The target was a helicase-associated domain-containing protein from Sinomonas, possibly a single domain of it: MDEVMRQRMAREITGLPEPKQPEDQFARILHALADFHERHDRVPEWNAEEASESWLGAWLEAQRAAERSGTLPESRSRMIEEILGAHWA

The starting binder was a 122-residue nanobody (VHH): QVQLQESGGGLVQPGGSLTLSCAASGYTEDTIFEGWFRQAPGKENEGVAAILRDDGAKTYADSVKGRFTISRDNAKDTVYLRMNSLKPEDTAIYYCASFGLGDSGPFDPAYWGQGTQVTVSS

Predicted starting complex, target first:
Amino acid sequence: MDEVMRQRMAREITGLPEPKQPEDQFARILHALADFHERHDRVPEWNAEEASESWLGAWLEAQRAAERSGTLPESRSRMIEEILGAHWA
Amino acid sequence: QVQLQESGGGLVQPGGSLTLSCAASGYTEDTIFEGWFRQAPGKENEGVAAILRDDGAKTYADSVKGRFTISRDNAKDTVYLRMNSLKPEDTAIYYCASFGLGDSGPFDPAYWGQGTQVTVSS
């Protein structure tokens, strides 16, 4: 039984939603980043007082590290650049 | 639905090393981020290190870069924080945290461990 079939069967038995896909996760966090940037005119800081800002900042720092090391997929880099501008890393 | 158990804290001399472990149990399939936070006496909570589940990308607070390393063992659902060259300023309660994407937005739900004390004697 493959992993896709196993997940589908678990969903039907338990009523739980399917696990979220990596690209869906990226897009939803990116949306939160865009909303934050629009509301505050700055990037989130990972040592911020609010936990939600702190995690969003940590996520952004992980993307920056990946971009600098050349391991961030180009499509993800472009999506962040569209929100934050050319020197986001 | 996720339980986190930290271990590995203790008393160490300046310049020493410790490795913290965070074992996750329960339903972890929606987890996207795991990380370590710390709280020193009289200070605000501070992010220390985080790791993305999907590609293993890592980030560190500036105060620990080059000294601390986060890693994940997927087979054990365990996240580690290897701490080298410890300083008295690293004295704190260290918390493991994880989160996923819920319908309410990113970082919900969030789960926290109970904390483990790290003390670096001066």

The site examined was mostly helical. It included target Q25, R28, I29 and A32 in one stretch, W55, L56, A58, W59 and A62 in another, R76 further along, and the loop residues W46 and N47. Both chains were numbered sequentially, without an antibody numbering scheme. All structures and binding outcomes were computed predictions, and none was measured experimentally.

Each design was compared with the parent sequence, the best one up to that point. Initially this was the starting nanobody, which could not be placed reliably on the target.

The first design, E34Q/D54V/D103L, removed an acidic side chain from each CDR, none with an assignable contact. With these substitutions in place, the target was predicted to be engaged less well than by the parent sequence. The binding mode remained uncertain, so no contact explained the decline.

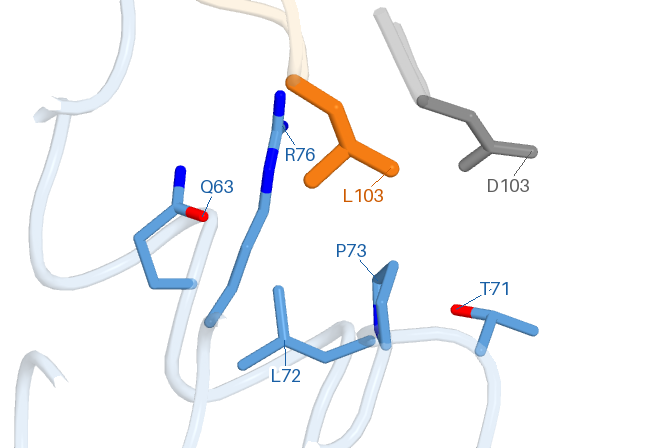
D103L near target Q63, T71, L72, P73 and R76, with the old binder laid onto the new pose (old side chain gray, new side chain orange, target residues blue). Only one of the repeated predictions is pictured each time, with dashes for its possible hydrogen bonds; the description keeps to bonds found in a majority of the models.

L52V/T59M/F107L altered two CDR2 side chains and replaced an aromatic ring in CDR3, all without known partners. The combination was predicted to be neutral for binding. No dependable pose emerged, and the parent sequence was kept.

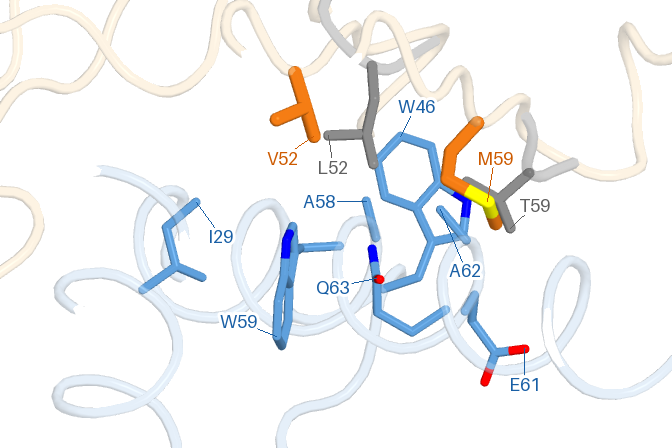
T59M and L52V with target I29, W46, A58, W59, E61, A62 and Q63.

L101F exchanged a CDR3 leucine for a larger, aromatic residue. Once it was made, the modelled interaction remained about as before. Added bulk here did not settle the binder's position and was not adopted.

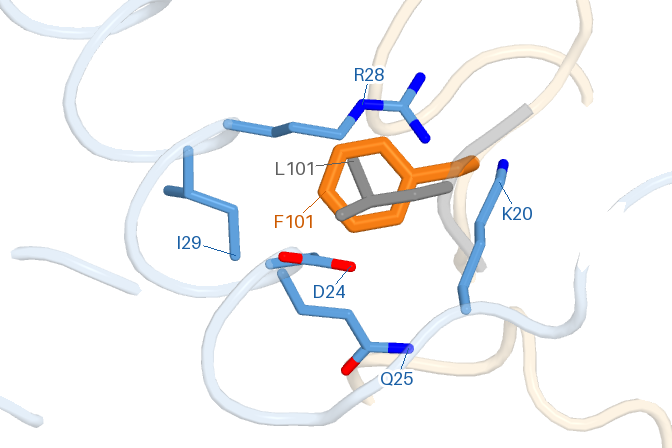
L101F with target K20, D24, Q25, R28 and I29.

D30E/F33H/L101E lengthened an acid and introduced a more polar ring in CDR1, while adding a negative charge to CDR3. Predicted affinity was neither clearly raised nor lowered. The placement was still unresolved, and the design was set aside.

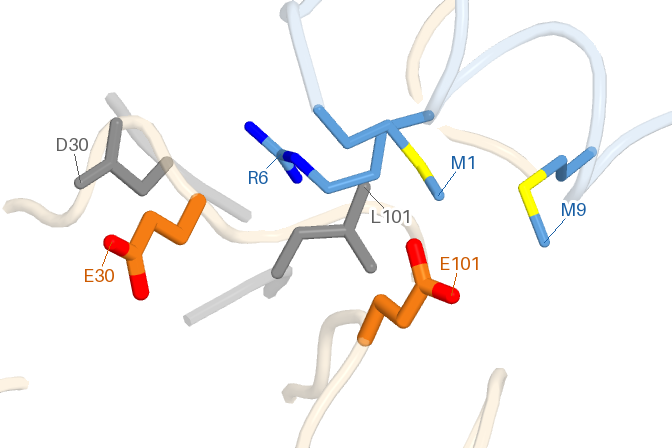
L101E and D30E near target M1, R6 and M9, with the old binder laid onto the new pose.

K58L replaced a positively charged CDR2 residue with a hydrophobic one. This binder was expected to be on par with the parent sequence. It too lacked a defined interface, so the starting nanobody remained the parent.

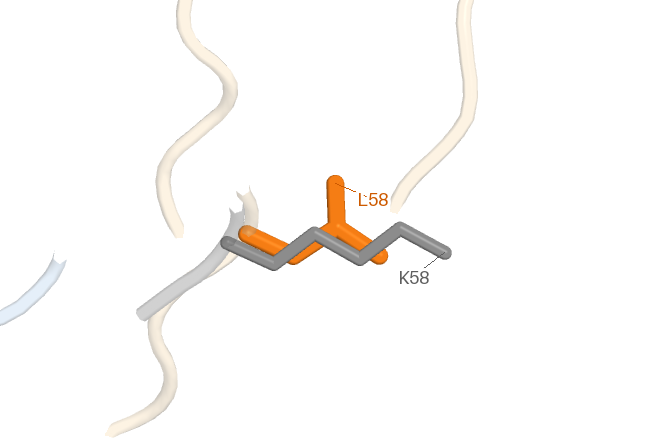
K58L, with no target residue close enough to be drawn.

F33L/F99P replaced phenylalanines in CDR1 and CDR3, neither of which had an established contact. With the pair in place, the target was predicted to be engaged better, and this design became the parent sequence. A credible pose appeared, in which binder L33 and P99 both lay against target W55. The smaller nonpolar side chains may have made room for the tryptophan ring while still enclosing it, although neither substitution was tested alone.

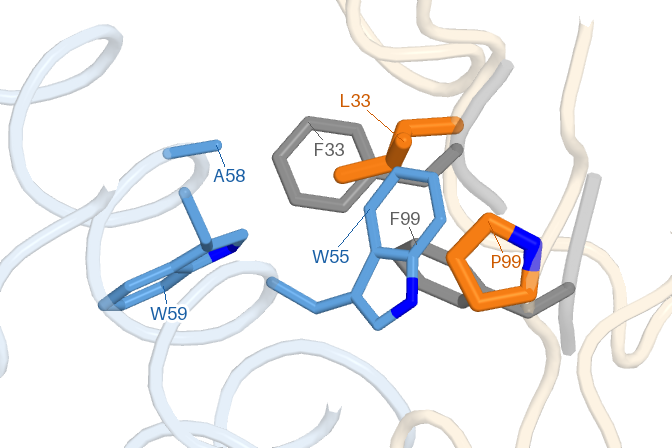
F33L and F99P with target W55, A58 and W59.

G102P changed a CDR3 glycine whose backbone was hydrogen-bonded to target R28. The substitution was predicted to be strongly detrimental to binding and was discarded. The binder could no longer be placed with confidence. Proline restricts backbone rotation, and it probably prevented the loop from taking the shape that met the arginine.

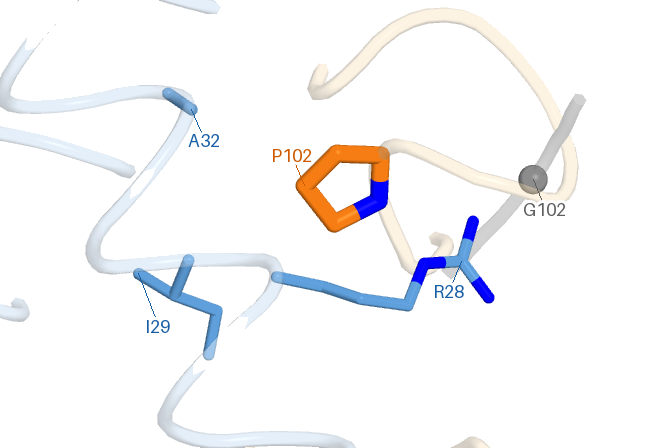
G102P near target R28, I29 and A32, with the variant laid onto the earlier design's pose.

T31I/A50Q enlarged a CDR1 residue that grazed target Q25 and a CDR2 residue at the edge of target W46 and A58. Once both changes were made, the modelled interaction was undermined, and the parent sequence was retained. Binder I31 remained peripheral, whereas Q50 rested against target W46 and A58 and hydrogen-bonded to the A58 backbone. Binder E44 also reached target E49, and binder T59 bonded to the backbone of target A62, but binder A57 lost its packing there. These contacts did not readily explain the result; one possibility was the cost of burying a polar glutamine.

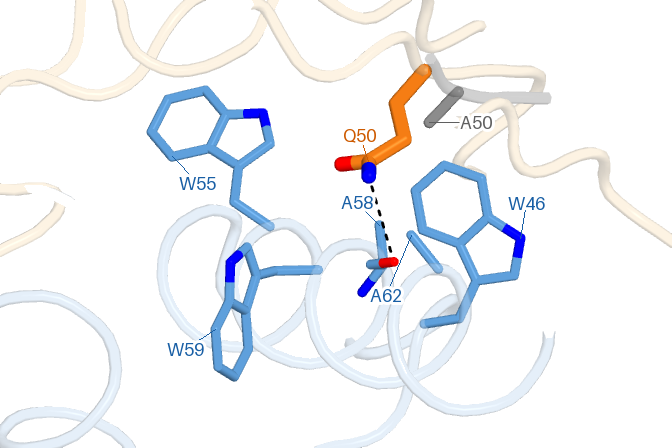
A50Q with target W46, W55, A58, W59 and A62.

P106A removed a CDR3 proline that sat against target I29 and A32. Predicted affinity was raised substantially, and the substitution was carried forward. Binder A106 only brushed target A32, but binder D30 gained a salt bridge to target R28, and binder L101 gained a backbone hydrogen bond to that arginine and packing against target I29. Packing was lost between binder L52 and target A62, and between binder W112 and target W55. Releasing the proline's constraint probably let the loops settle more favorably around target R28 and I29.

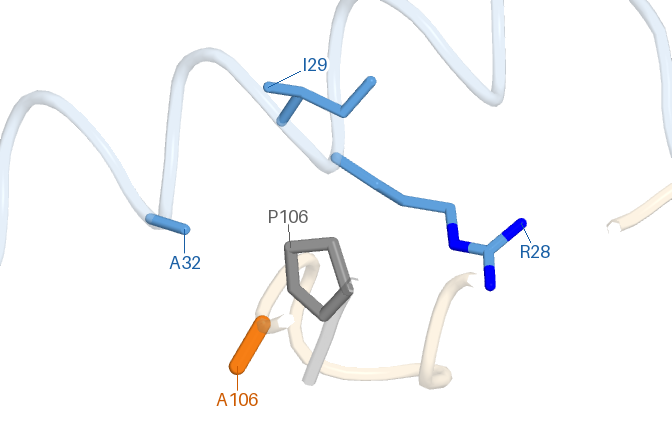
P106A with target R28, I29 and A32.

K58T shortened and neutralized a CDR2 lysine in marginal contact with target A62 and A65. The resulting binder was expected to be looser than the parent sequence and was not kept. Threonine made the same faint contacts, leaving no evident structural reason for the difference.

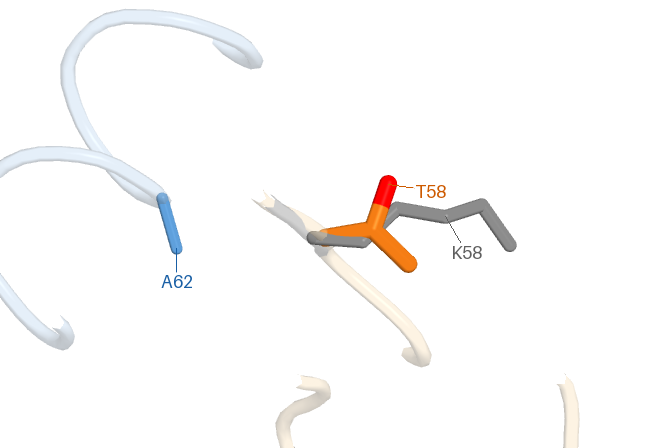
K58T with target A62.

P99E put an acid in place of the CDR3 proline that lay against target W55. With it in place, the target was predicted to be engaged far less well, and the design was rejected. No reliable pose remained. A flexible, charged side chain was presumably a poor partner for the tryptophan's nonpolar face, and the proline may also have shaped the loop.

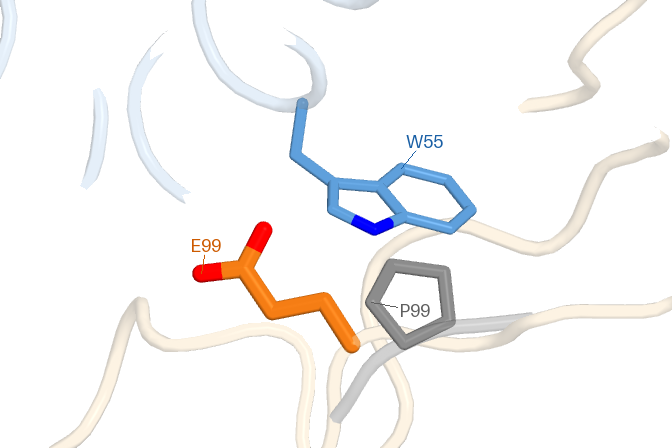
P99E with target W55.

D103L replaced a CDR3 aspartate that held target R28 through a salt bridge and a backbone hydrogen bond. The substitution was predicted to be neutral for binding, and the parent sequence stood. Leucine lost both interactions and only skimmed the arginine. That salt bridge therefore appeared dispensable, perhaps because binder D30 offered the same residue another acidic partner.

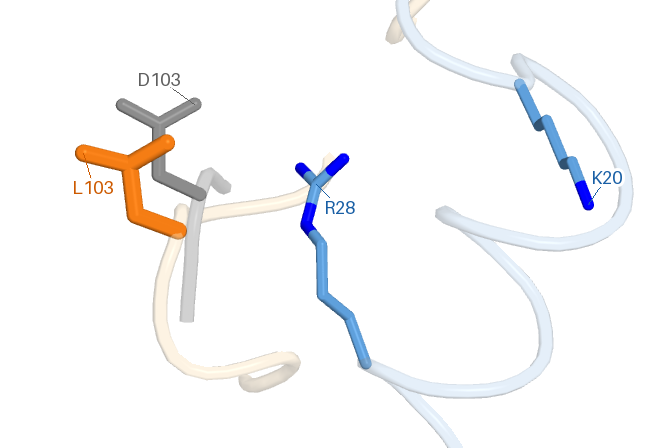
D103L with target K20 and R28.

D54R/G105A/F107L reversed the charge of a CDR2 aspartate paired with target R76 and changed two CDR3 residues. Binder G105 had lightly touched target R28, I29 and A32, while binder F107 had nestled against target I29, W55 and L56. Once these substitutions were made, the modelled interaction was severely undermined, and none was retained. The pose became uncertain. Repulsion between arginines, crowding at the former glycine and loss of aromatic packing were all plausible causes, but they could not be separated.

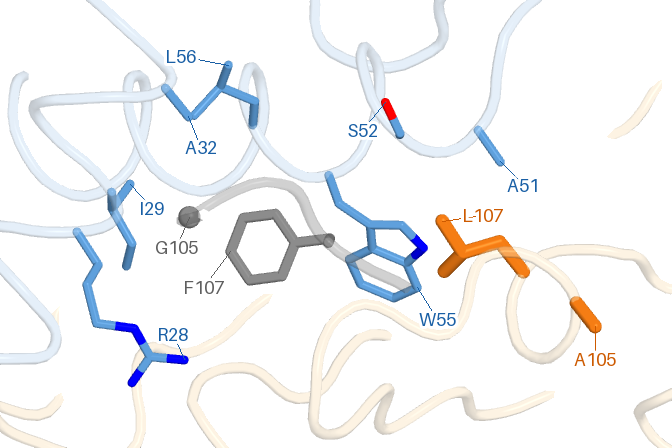
F107L and G105A near target R28, I29, A32, W55 and L56, with the variant laid onto the earlier design's pose.

L52V/K58T/G102S changed a CDR2 leucine packed against target W59, the lysine bordering target A62 and A65, and the CDR3 glycine bonded to target R28. Predicted affinity was raised, and all three substitutions entered the parent sequence. Binder V52 made only light contact with target W59, A62 and Q63, and binder T58 stayed marginal, while binder T59 gained packing against target A62. Binder S102 preserved its backbone bond to target R28, although binder L101 lost its own. Serine apparently allowed a loop shape that proline had not. Because K58T alone had been unfavorable, the gain probably arose from the other substitutions or from the combination.

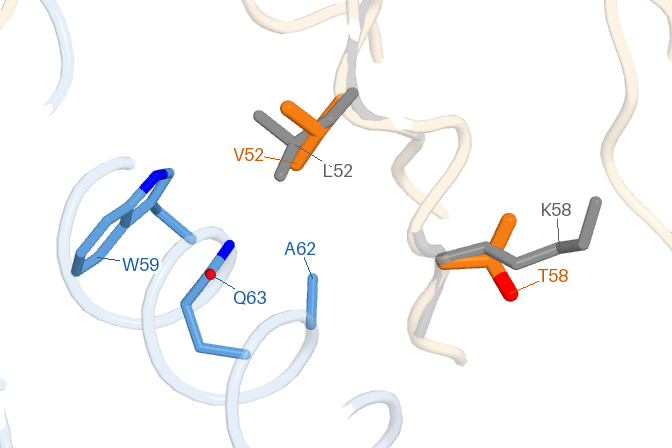
L52V and K58T with target W59, A62 and Q63.

I32V/L101I/G105S altered three residues facing the same target stretch. In CDR1, I32 had rested on target Q25 and I29; in CDR3, L101 had covered target Q25, R28 and I29, and G105 had grazed target R28, I29 and A32. This binder was expected to be much looser than the parent sequence and was dropped. Binder V32 kept its contacts, but I101 lost target Q25, and binder S105 lay lightly against target H31, A32 and D35. The backbone bond to target R28 passed from binder S102 to I101. New packing of binder L33 and V52 on target W59, and of binder F107 on target S52, evidently did not compensate. A branch nearer the backbone at position 101, or a side chain at 105, may have displaced CDR3.

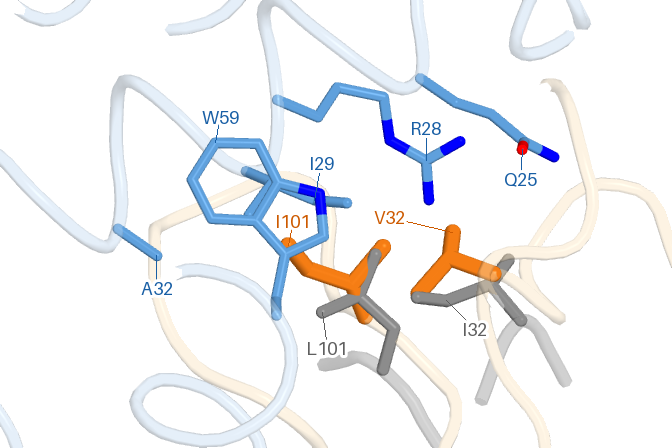
L101I and I32V with target Q25, R28, I29, A32 and W59.

P99Y/L101I replaced the proline on target W55 and the leucine spanning target Q25, R28 and I29. With both in place, the target was predicted to be engaged far less well, and the parent sequence was kept. Binder Y99 still met target W55, but binder I101 retained packing only on target R28. Binder F107 shifted from target I29 to A32, and binder V52 gained packing on target W59. Poorer coverage of target I29 was a possible cause. L101I had accompanied two large predicted losses but was never isolated, so the bulky tyrosine could also have been responsible here.

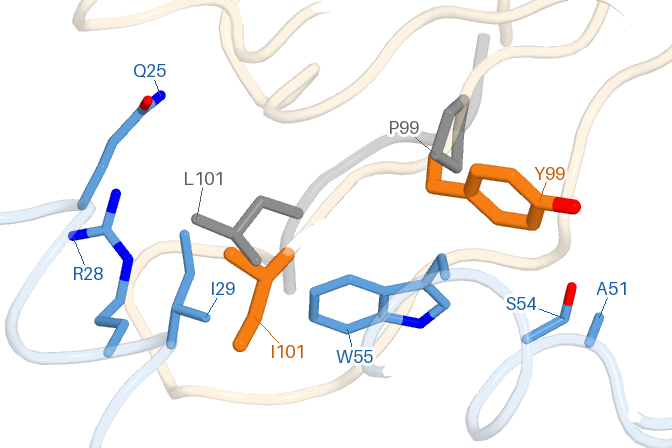
L101I and P99Y with target Q25, R28, I29, A51, S54 and W55.

The best design overall carried F33L/L52V/K58T/F99P/G102S/P106A. It had a confidently modelled interface and was predicted to bind far better than the starting nanobody.

Its sequence was: QVQLQESGGGLVQPGGSLTLSCAASGYTEDTILEGWFRQAPGKENEGVAAIVRDDGATTYADSVKGRFTISRDNAKDTVYLRMNSLKPEDTAIYYCASPGLSDSGAFDPAYWGQGTQVTVSS

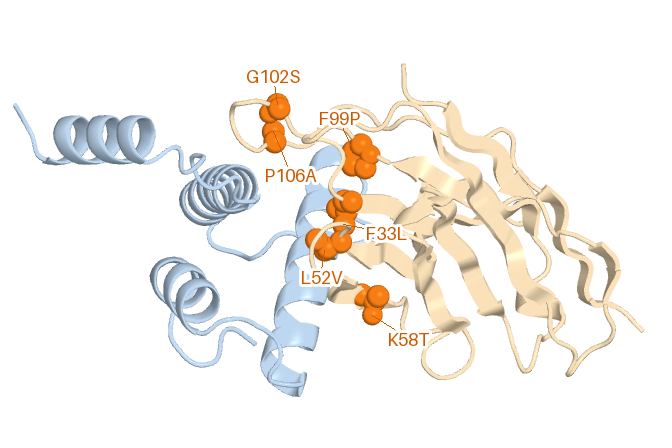
The whole final complex, with the target in pale blue, the binder in pale orange and the side chains that differ from the start as orange spheres.

Taken together, the predictions favored a nonpolar enclosure for target W55, supplied by binder L33, F37, A97, P99, F107 and A110. Leucine at 33 and proline at 99 were preferred, as a pair, to phenylalanines. Hydrophobic binder residues I32, L101 and F107 covered target I29. Beside them, target R28 received salt bridges from binder D30 and the replaceable D103, plus a backbone hydrogen bond from binder S102. In CDR2, the small residues A57 and T59 lay against target A62, and D55 was the acidic partner of target R76 in the final model.

The predictions also favored alanine over proline at binder position 106, and glycine or serine at 102. They disfavored proline at 102 and glutamate at 99. On the weaker evidence of combined substitutions, they also argued against glutamine at 50, arginine at 54, tyrosine at 99, isoleucine at 101, enlarging G105 and removing the aromatic ring at 107.